Student: The target is the SCP-2 sterol transfer family protein from Candidatus Hydrogenedentes, with this sequence: MSEVKAFFDGLAGRVNADKIAGMNAVFQFNLDDEVFVVAIADNAVQVSEGAVEKPSIQLTMTSADFLDLVSGKLNGQTAFLTGKLKVKGDMTLALKLQSVFNIGG

The starting antibody Fv, numbered sequentially along its heavy chain (HC) and light chain (LC), is: VH: QVQLVQSGAEVKKPGASVKVSCKASGYTFTDYFMHWVRQAPGQGLEWVGWINLKSGNTFYAQKFRGRVTMTRDTSISTAYMELSRLRSDDTAVYYCARPLHEYIALLLAYWGRGTLVTVSS VL: QAVLTQPPSVSGAPGQRVTISCTGSSSNLGAGGLVHWYQQLPGTAPKLLIYGNNIRPSGVPDRFSGSKSGTSASLAITGLQAEDEADYYCQSEGNDGLAVVFGGGTQLTVL

Structure prediction before any mutation:
Amino acid sequence: MSEVKAFFDGLAGRVNADKIAGMNAVFQFNLDDEVFVVAIADNAVQVSEGAVEKPSIQLTMTSADFLDLVSGKLNGQTAFLTGKLKVKGDMTLALKLQSVFNIGG
Amino acid sequence: QVQLVQSGAEVKKPGASVKVSCKASGYTFTDYFMHWVRQAPGQGLEWVGWINLKSGNTFYAQKFRGRVTMTRDTSISTAYMELSRLRSDDTAVYYCARPLHEYIALLLAYWGRGTLVTVSS
Amino acid sequence: QAVLTQPPSVSGAPGQRVTISCTGSSSNLGAGGLVHWYQQLPGTAPKLLIYGNNIRPSGVPDRFSGSKSGTSASLAITGLQAEDEADYYCQSEGNDGLAVVFGGGTQLTVL
Repeated sequence: MSEVKAFFDGLAGRVNADKIAGMNAVFQFNLDDEVFVVAIADNAVQVSEGAVEKPSIQLTMTSADFLDLVSGKLNGQTAFLTGKLKVKGDMTLALKLQSVFNIGG
Repeated sequence: QVQLVQSGAEVKKPGASVKVSCKASGYTFTDYFMHWVRQAPGQGLEWVGWINLKSGNTFYAQKFRGRVTMTRDTSISTAYMELSRLRSDDTAVYYCARPLHEYIALLLAYWGRGTLVTVSS
Repeated sequence: QAVLTQPPSVSGAPGQRVTISCTGSSSNLGAGGLVHWYQQLPGTAPKLLIYGNNIRPSGVPDRFSGSKSGTSASLAITGLQAEDEADYYCQSEGNDGLAVVFGGGTQLTVL
């Protein structure tokens, strides 16, 4: 099991329930050869593997950089400014990523 | 080149509302958030809120919730901020500001020249 | 709520080095939070001076620099010049990443 997969396997237990109330969004994470999708609807979080056709937002980076991001070694704005992170989609969801998913632990 | 052109100065009485405009040019209007920041005479900068110009989603500083409404008209690349139930301590210069990058939405690189709103009886 | 504290004023002589501090808490300047700095000349809109703690936009002289350690950030100005006389603001995000927080501002006087 990759460290990235282990992160996503535990993600639903780390989500801030207050921050997903009323949210209907699909987050896609493209991490080297692995793709993880986090769907939020009906006050619930579902994690799956494999790309979807119309995600609300996509984040693209290497697996190594992603692990640095979630551990706090790499700042997300710095990653974007240096080209380590590419984002496509709804920027409001990008801002909510840290508060909803409690990334940094 | 990025330009943010704001509406002219306003004089209002307490209890009225004001609507300030910010017309953008030189870039794709809906790719960036628009922020509003105010500055009372002799005072520091005070963030009012932002609007996602693509979706229309907004987020306001707690102090202004219930009194501020941010909107936009994408057909004329113009953002608006309306502040209601004005009082004398709302007297300030109101700036619109655009982020440096579309995905670093809270980094305010381009500023309008400001709109003075004076609230006096 | 999140607060950024700056000294109300600082002063220096031409050619000297001055620093302007910006102190927050773990909720706004810890855990990978970034600090941005703005210069406001009298009668003008603010101008982005430093972003991402220490990155200078094009056109900002290299005598301006920024740093961050723990919950404190600093703007340094070396080779102080008369045109540096302005108000300086630090800025961070709020604790949920959605709000903008400004420091109270620092008036720099060049003696």

Tutor: Every structure and binding outcome discussed here is a computed prediction, not a measurement.

Student: What does LC I55->L do in CDR-L2?

Tutor: It is predicted to be tolerated, with no clear change. Isoleucine and leucine both merely graze target L81, so rearranging the branch probably matters little. The starting design remains the template, the best design so far and the basis for the next variant.

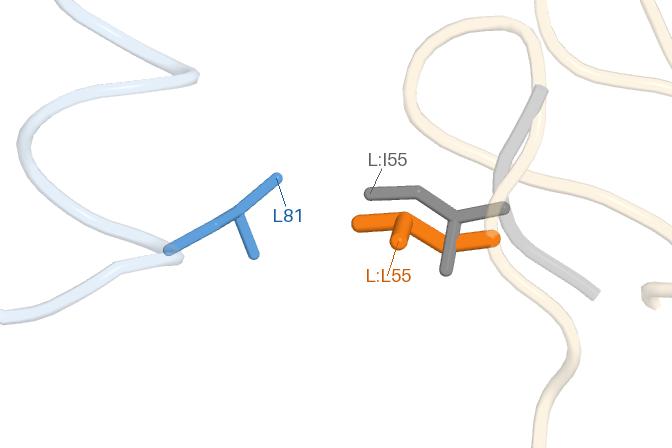
LC I55->L beside target L81, with the old side chain gray, the new one orange and target residues blue. The close-ups each come from a single predicted structure, whose polar contacts are dashed; a bond that most other predictions lack is treated as absent in the text.

Student: And HC L106->I, in CDR-H3?

Tutor: That is expected to reduce affinity, so it is dropped. The leucine rests against target L95, whereas the isoleucine variant cannot be placed reliably on the target. The two residues are equally large and both hydrophobic, which suggests that branching next to the backbone fits poorly here.

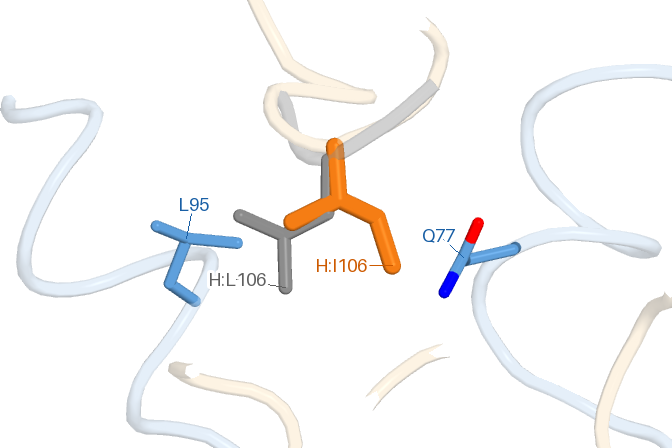
HC L106->I with target Q77 and L95.

Student: What about HC I104->F in the same loop?

Tutor: Predicted affinity is about the same, and the template stays. Isoleucine touches target Q77, F80 and L81. Phenylalanine keeps the first two but loses L81, while LC L34 gains contact with target T78. The gain and loss may roughly cancel.

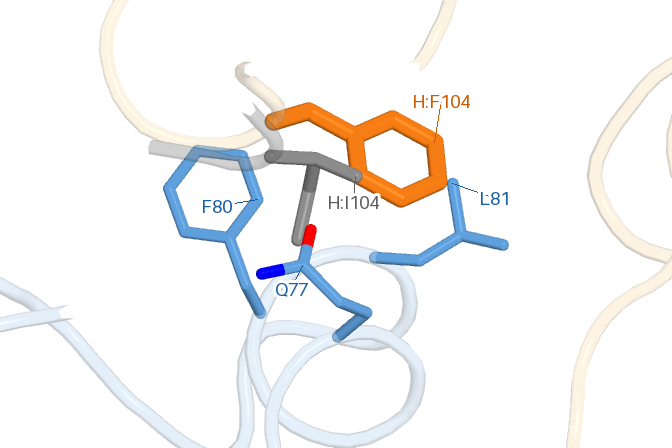
HC I104->F among target Q77, F80 and L81.

Student: How does HC E102->L + LC L34->D fare?

Tutor: The pair is predicted to be severely damaging and is not kept. In the template, HC E102 in CDR-H3 only brushes target M91, and LC L34 in CDR-L1 lies against target Q77. The variant has no dependable binding arrangement. Burying a charged aspartate in place of leucine could be costly, but neither replacement can be blamed separately.

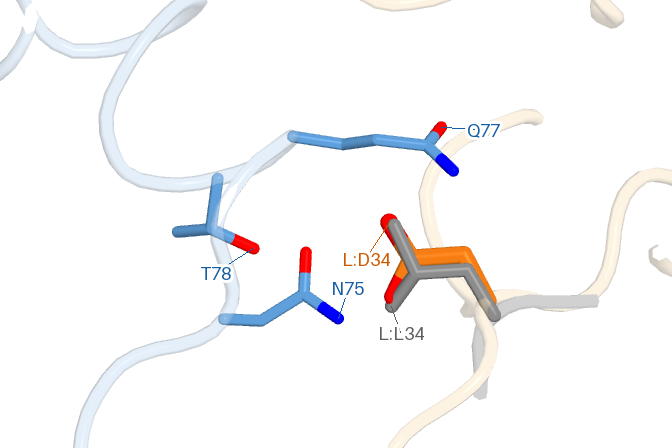
LC L34->D near target N75, Q77 and T78, with the variant overlaid on the template's pose.

Student: What happens with LC G32->N, in CDR-L1?

Tutor: It is predicted to bind more tightly and becomes the template. Glycine offers a backbone hydrogen bond to target N75. Asparagine preserves that bond and adds side-chain packing against the same loop residue. Elsewhere, HC Y103 gains a hydrogen bond to the backbone of target G89. Adding contact while retaining the existing bond plausibly explains the benefit.

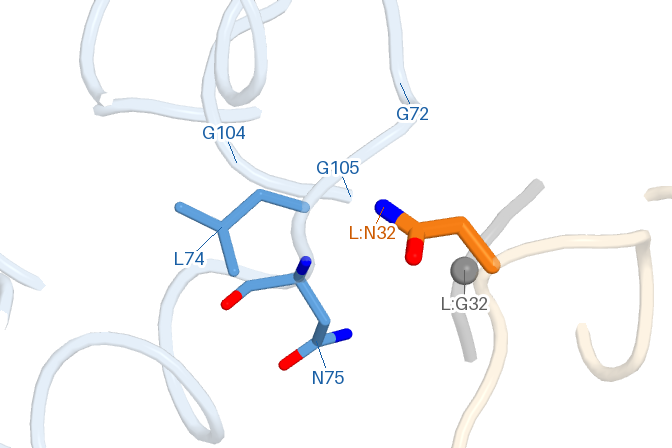
LC G32->N with target residues including G72, L74 and N75.

Student: And HC H101->V, in CDR-H3?

Tutor: Predicted affinity is much lower, so histidine stays. Both side chains contact target F80. Nearby, HC Y103 picks up target L85 but loses its bond to the target G89 backbone. The smaller, branched valine may support the loop differently, though these contacts hardly account for so large a drop.

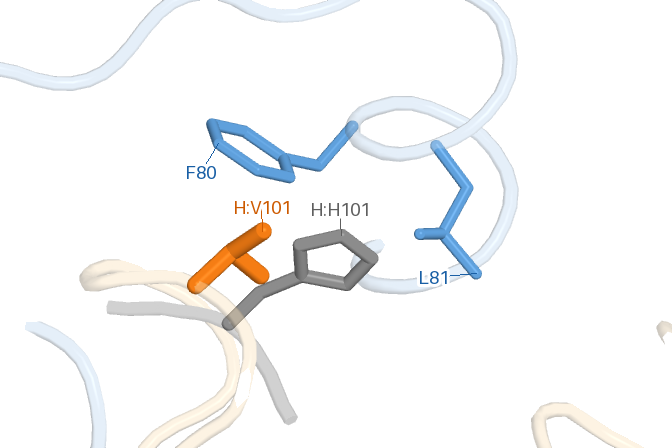
HC H101->V beside target F80 and L81.

Student: What does HC I104->L do?

Tutor: It is predicted to be tolerated, without enough difference to change the template. Leucine covers target Q77, F80 and L81 just as isoleucine does. HC Y103 switches its hydrogen bond from the backbone of target G89 to that of V87, HC W50 reaches target T92, and LC L98 reaches target K96. Extra contacts do not automatically raise predicted affinity.

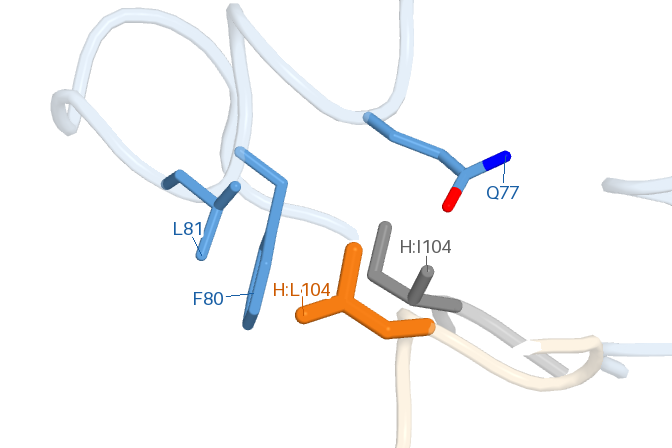
HC I104->L among target Q77, F80 and L81.

Student: What about the framework replacement LC Y51->W?

Tutor: It is predicted to destabilize the complex greatly and is set aside. Either ring meets target L81. LC N32 gains contact with target L74 and LC L98 with target K96, while HC Y103 loses its bond to target G89. The bulkier tryptophan might shift the interface, but the contacts give no clear explanation.

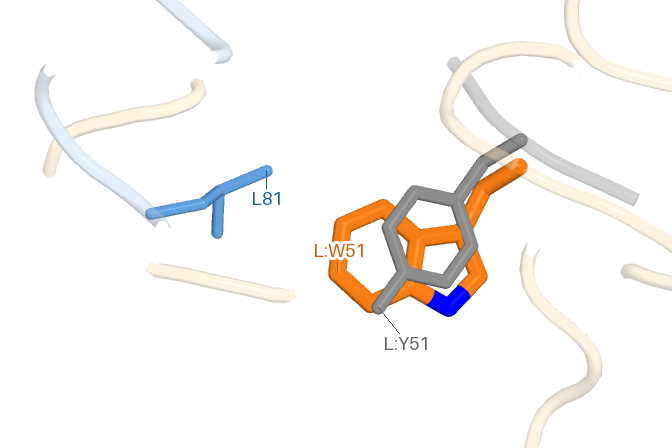
LC Y51->W next to target L81.

Student: How does LC L98->K in CDR-L3 turn out?

Tutor: It is expected to reduce affinity sharply, so the template is unchanged. Leucine makes a hydrophobic contact with target L95, and with lysine the binding arrangement becomes uncertain. A charged group probably pays heavily for shedding water beside this nonpolar helix residue.

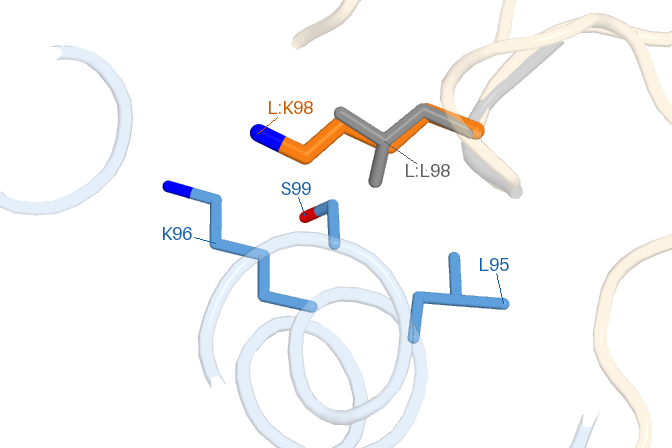
LC L98->K near target L95, K96 and S99, with the variant overlaid on the template's pose.

Student: And HC I104->K?

Tutor: This variant is predicted to bind far more weakly and is discarded. Isoleucine sits against target Q77, F80 and L81, but no reliable placement emerges with lysine. Since phenylalanine and leucine are both tolerated, the position seems flexible about shape as long as the side chain is hydrophobic.

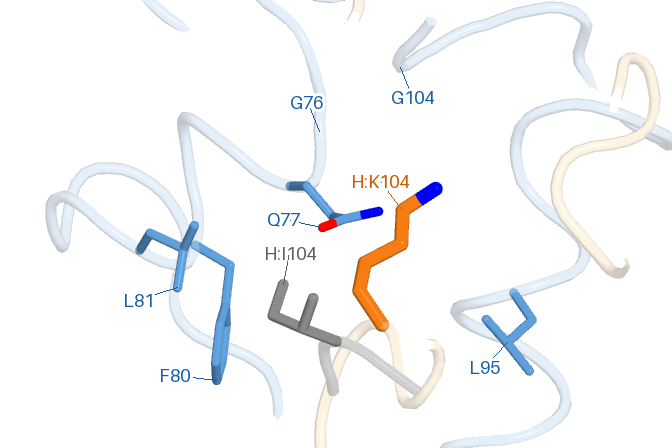
HC I104->K with target residues including Q77, F80, L81 and L95.

Student: What does HC F33->Y do in CDR-H1?

Tutor: It is predicted to be highly damaging, and phenylalanine is retained. That ring lies against target M91 and L95, while the tyrosine variant's contacts cannot be assigned with confidence. Tyrosine adds only a hydroxyl, which may find neither room nor a hydrogen-bond partner in this nonpolar patch.

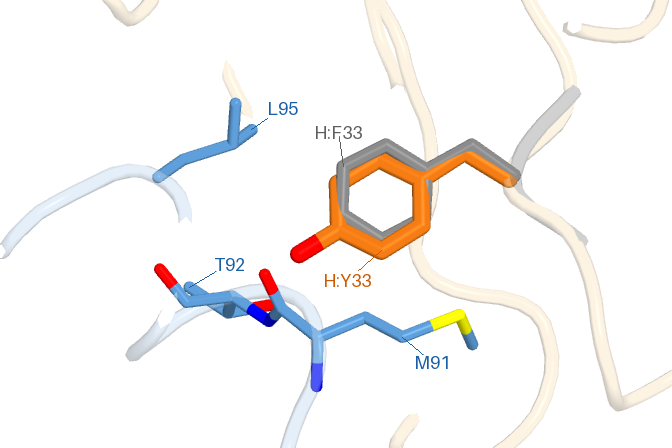
HC F33->Y near target M91, T92 and L95, with the variant overlaid on the template's pose.

Student: What about HC H101->I?

Tutor: Predicted affinity is far lower, so histidine again stays. Its ring contacts target F80, whereas the isoleucine variant has no well-defined position on the target. With valine also damaging, hydrophobicity appears insufficient here. Histidine's flat shape or its polar nitrogens may be what matters.

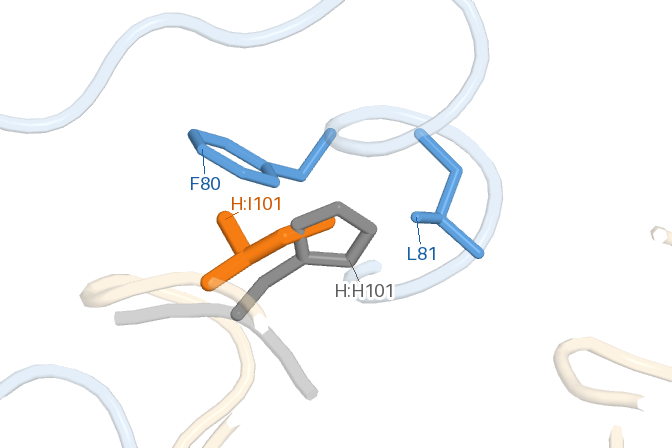
HC H101->I beside target F80 and L81.

Student: How does LC L98->V compare with the template?

Tutor: It is predicted to bind more weakly and is not kept, though the loss is smaller than with lysine. Valine still touches target L95, as leucine does. It preserves the nonpolar character, but its shorter reach probably makes a looser fit.

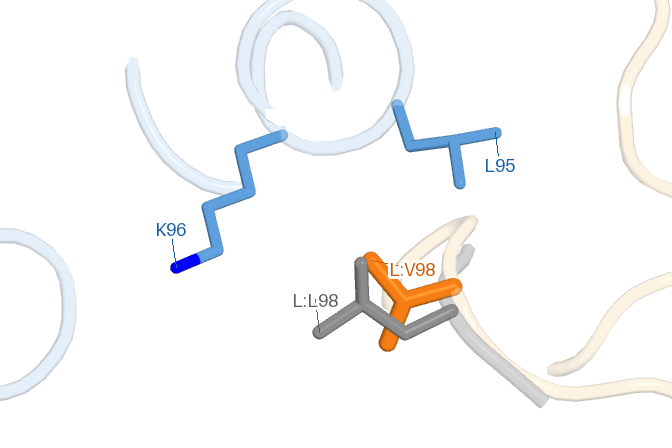
LC L98->V with target L95 and K96.

Student: And HC E102->P, in CDR-H3?

Tutor: That is predicted to be advantageous, and it joins LC G32->N in the template. Glutamate contacts target M91 in the preceding template, and proline does too. The gains lie elsewhere: LC D96 forms a salt bridge with target K19, and LC L98 meets target K96. Proline restricts the backbone and removes a charge beside methionine, either of which could help the antibody settle.

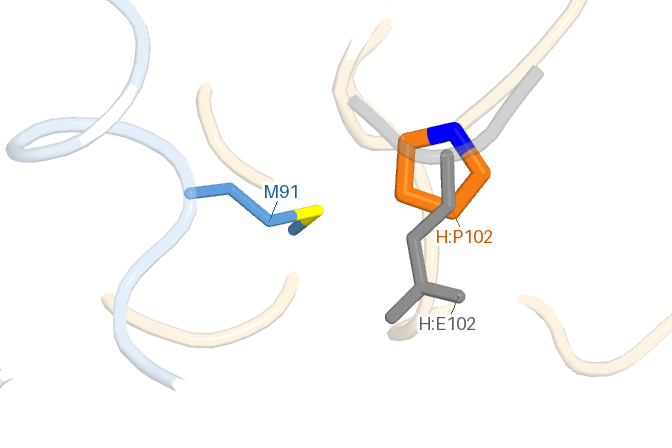
HC E102->P next to target M91.

Student: What happens with HC W50->L, in CDR-H2?

Tutor: It is predicted to destabilize the complex severely, so tryptophan remains. Its broad ring leans on target L95, and with leucine the model finds no convincing arrangement. Leucine is also hydrophobic, but likely too small to fill the same space.

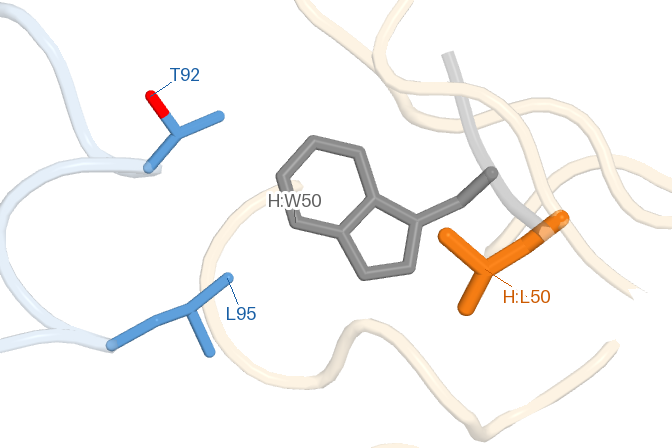
HC W50->L with target T92 and L95.

Student: What about HC D31->I + HC Y32->M, in CDR-H1?

Tutor: Together they are expected to reduce affinity greatly, and neither is carried forward. Both positions only skim target M91, before and after, so direct contacts do not explain the loss. The loop's shape may be disturbed, but the effects of the two replacements cannot be separated.

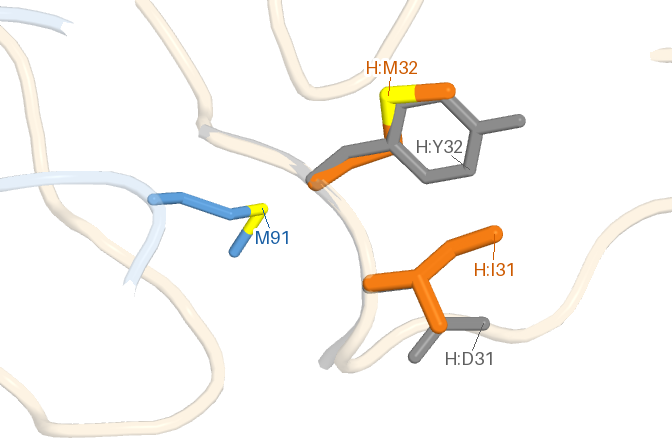
HC D31->I + HC Y32->M near target M91.

Student: How does HC Y103->D in CDR-H3 fare?

Tutor: It is predicted to bind much more weakly, so the template stands. Tyrosine nestles among target F80, V87, M91 and A94 and hydrogen-bonds to the G89 backbone. Aspartate keeps only the F80 contact. HC P102 also loses target M91, and the salt bridge from LC D96 to target K19 disappears. New hydrogen bonds, from HC N52 to target D90 and from the LC N95 backbone to target Q98, apparently cannot make up for an aromatic ring filling a hydrophobic patch.

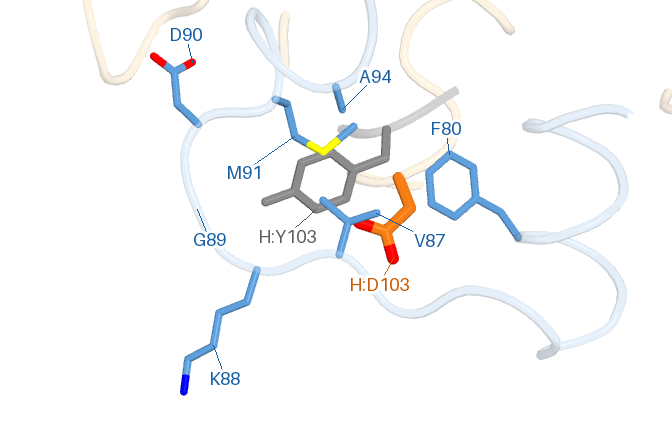
HC Y103->D with target residues including F80, V87, G89, M91 and A94.

Student: And HC N57->E + HC I104->L?

Tutor: The pair is expected to enhance affinity and becomes the template. In CDR-H2, HC N57 scarcely reaches target T92, whereas glutamate lies against it and forms a salt bridge with target K96. HC L104 keeps target F80 and L81 but gives up Q77.

CDR-L1 contacts shift as well. LC N32 trades its backbone hydrogen bond to target N75 for one to T78, bonds to the target K73 backbone and touches target L74, while LC L34 loses target N75. Because HC I104->L alone is neutral on an earlier template, the new salt bridge is a plausible source of the gain, but no variant isolates HC N57->E.

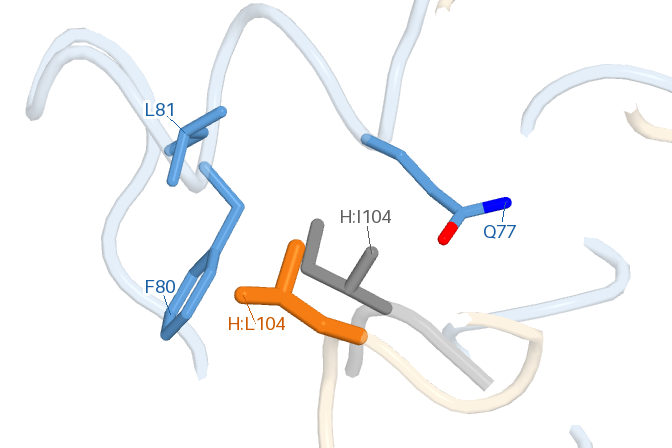
HC I104->L, one of the paired replacements, with target Q77, F80 and L81.

Student: Which design ranks highest overall?

Tutor: The one carrying LC G32->N + HC E102->P + HC N57->E + HC I104->L. Its predicted affinity is much higher than the starting design's, and its interface is modelled with confidence. Its sequence is: VH: QVQLVQSGAEVKKPGASVKVSCKASGYTFTDYFMHWVRQAPGQGLEWVGWINLKSGETFYAQKFRGRVTMTRDTSISTAYMELSRLRSDDTAVYYCARPLHPYLALLLAYWGRGTLVTVSS VL: QAVLTQPPSVSGAPGQRVTISCTGSSSNLGANGLVHWYQQLPGTAPKLLIYGNNIRPSGVPDRFSGSKSGTSASLAITGLQAEDEADYYCQSEGNDGLAVVFGGGTQLTVL

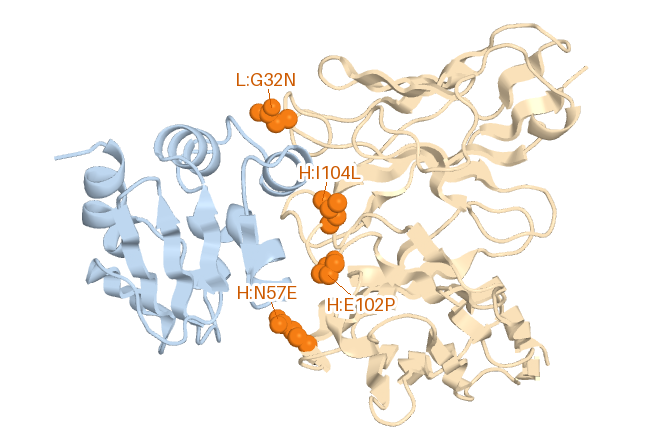
The whole final complex, with the target pale blue, the binder pale orange and side chains that differ from the start as orange spheres.

Student: So what does this target want from a binder?

Tutor: The predictions favor a closely fitted hydrophobic core over two patches. Target L95 is surrounded by the aromatic HC F33 and W50, the small HC A105, and leucines at HC 106 and LC 98. Target F80 is met by HC H101, Y103 and L104, and neighbouring L81 by HC L104 and LC L34, Y51 and I55. Tyrosine suits HC 103, where it also reaches target M91 and bonds to the target backbone. HC 104 accepts isoleucine, leucine or phenylalanine.

Around that core, they favor polar partners: asparagine at LC 32 for the target's K73 to N75 loop, LC E93 for target N75 and Q77, HC N52 for target T92, and probably glutamate at HC 57 opposite target K96. Proline is preferred to glutamate at HC 102.

They disfavor lysine at HC 104 or LC 98, aspartate at HC 103, and aliphatic substitutes for the rings at HC 50 and 101. Even conservative replacements call for care, since an added hydroxyl at HC 33, a moved branch at HC 106, a shorter side chain at LC 98 and a larger ring at LC 51 each lower predicted affinity.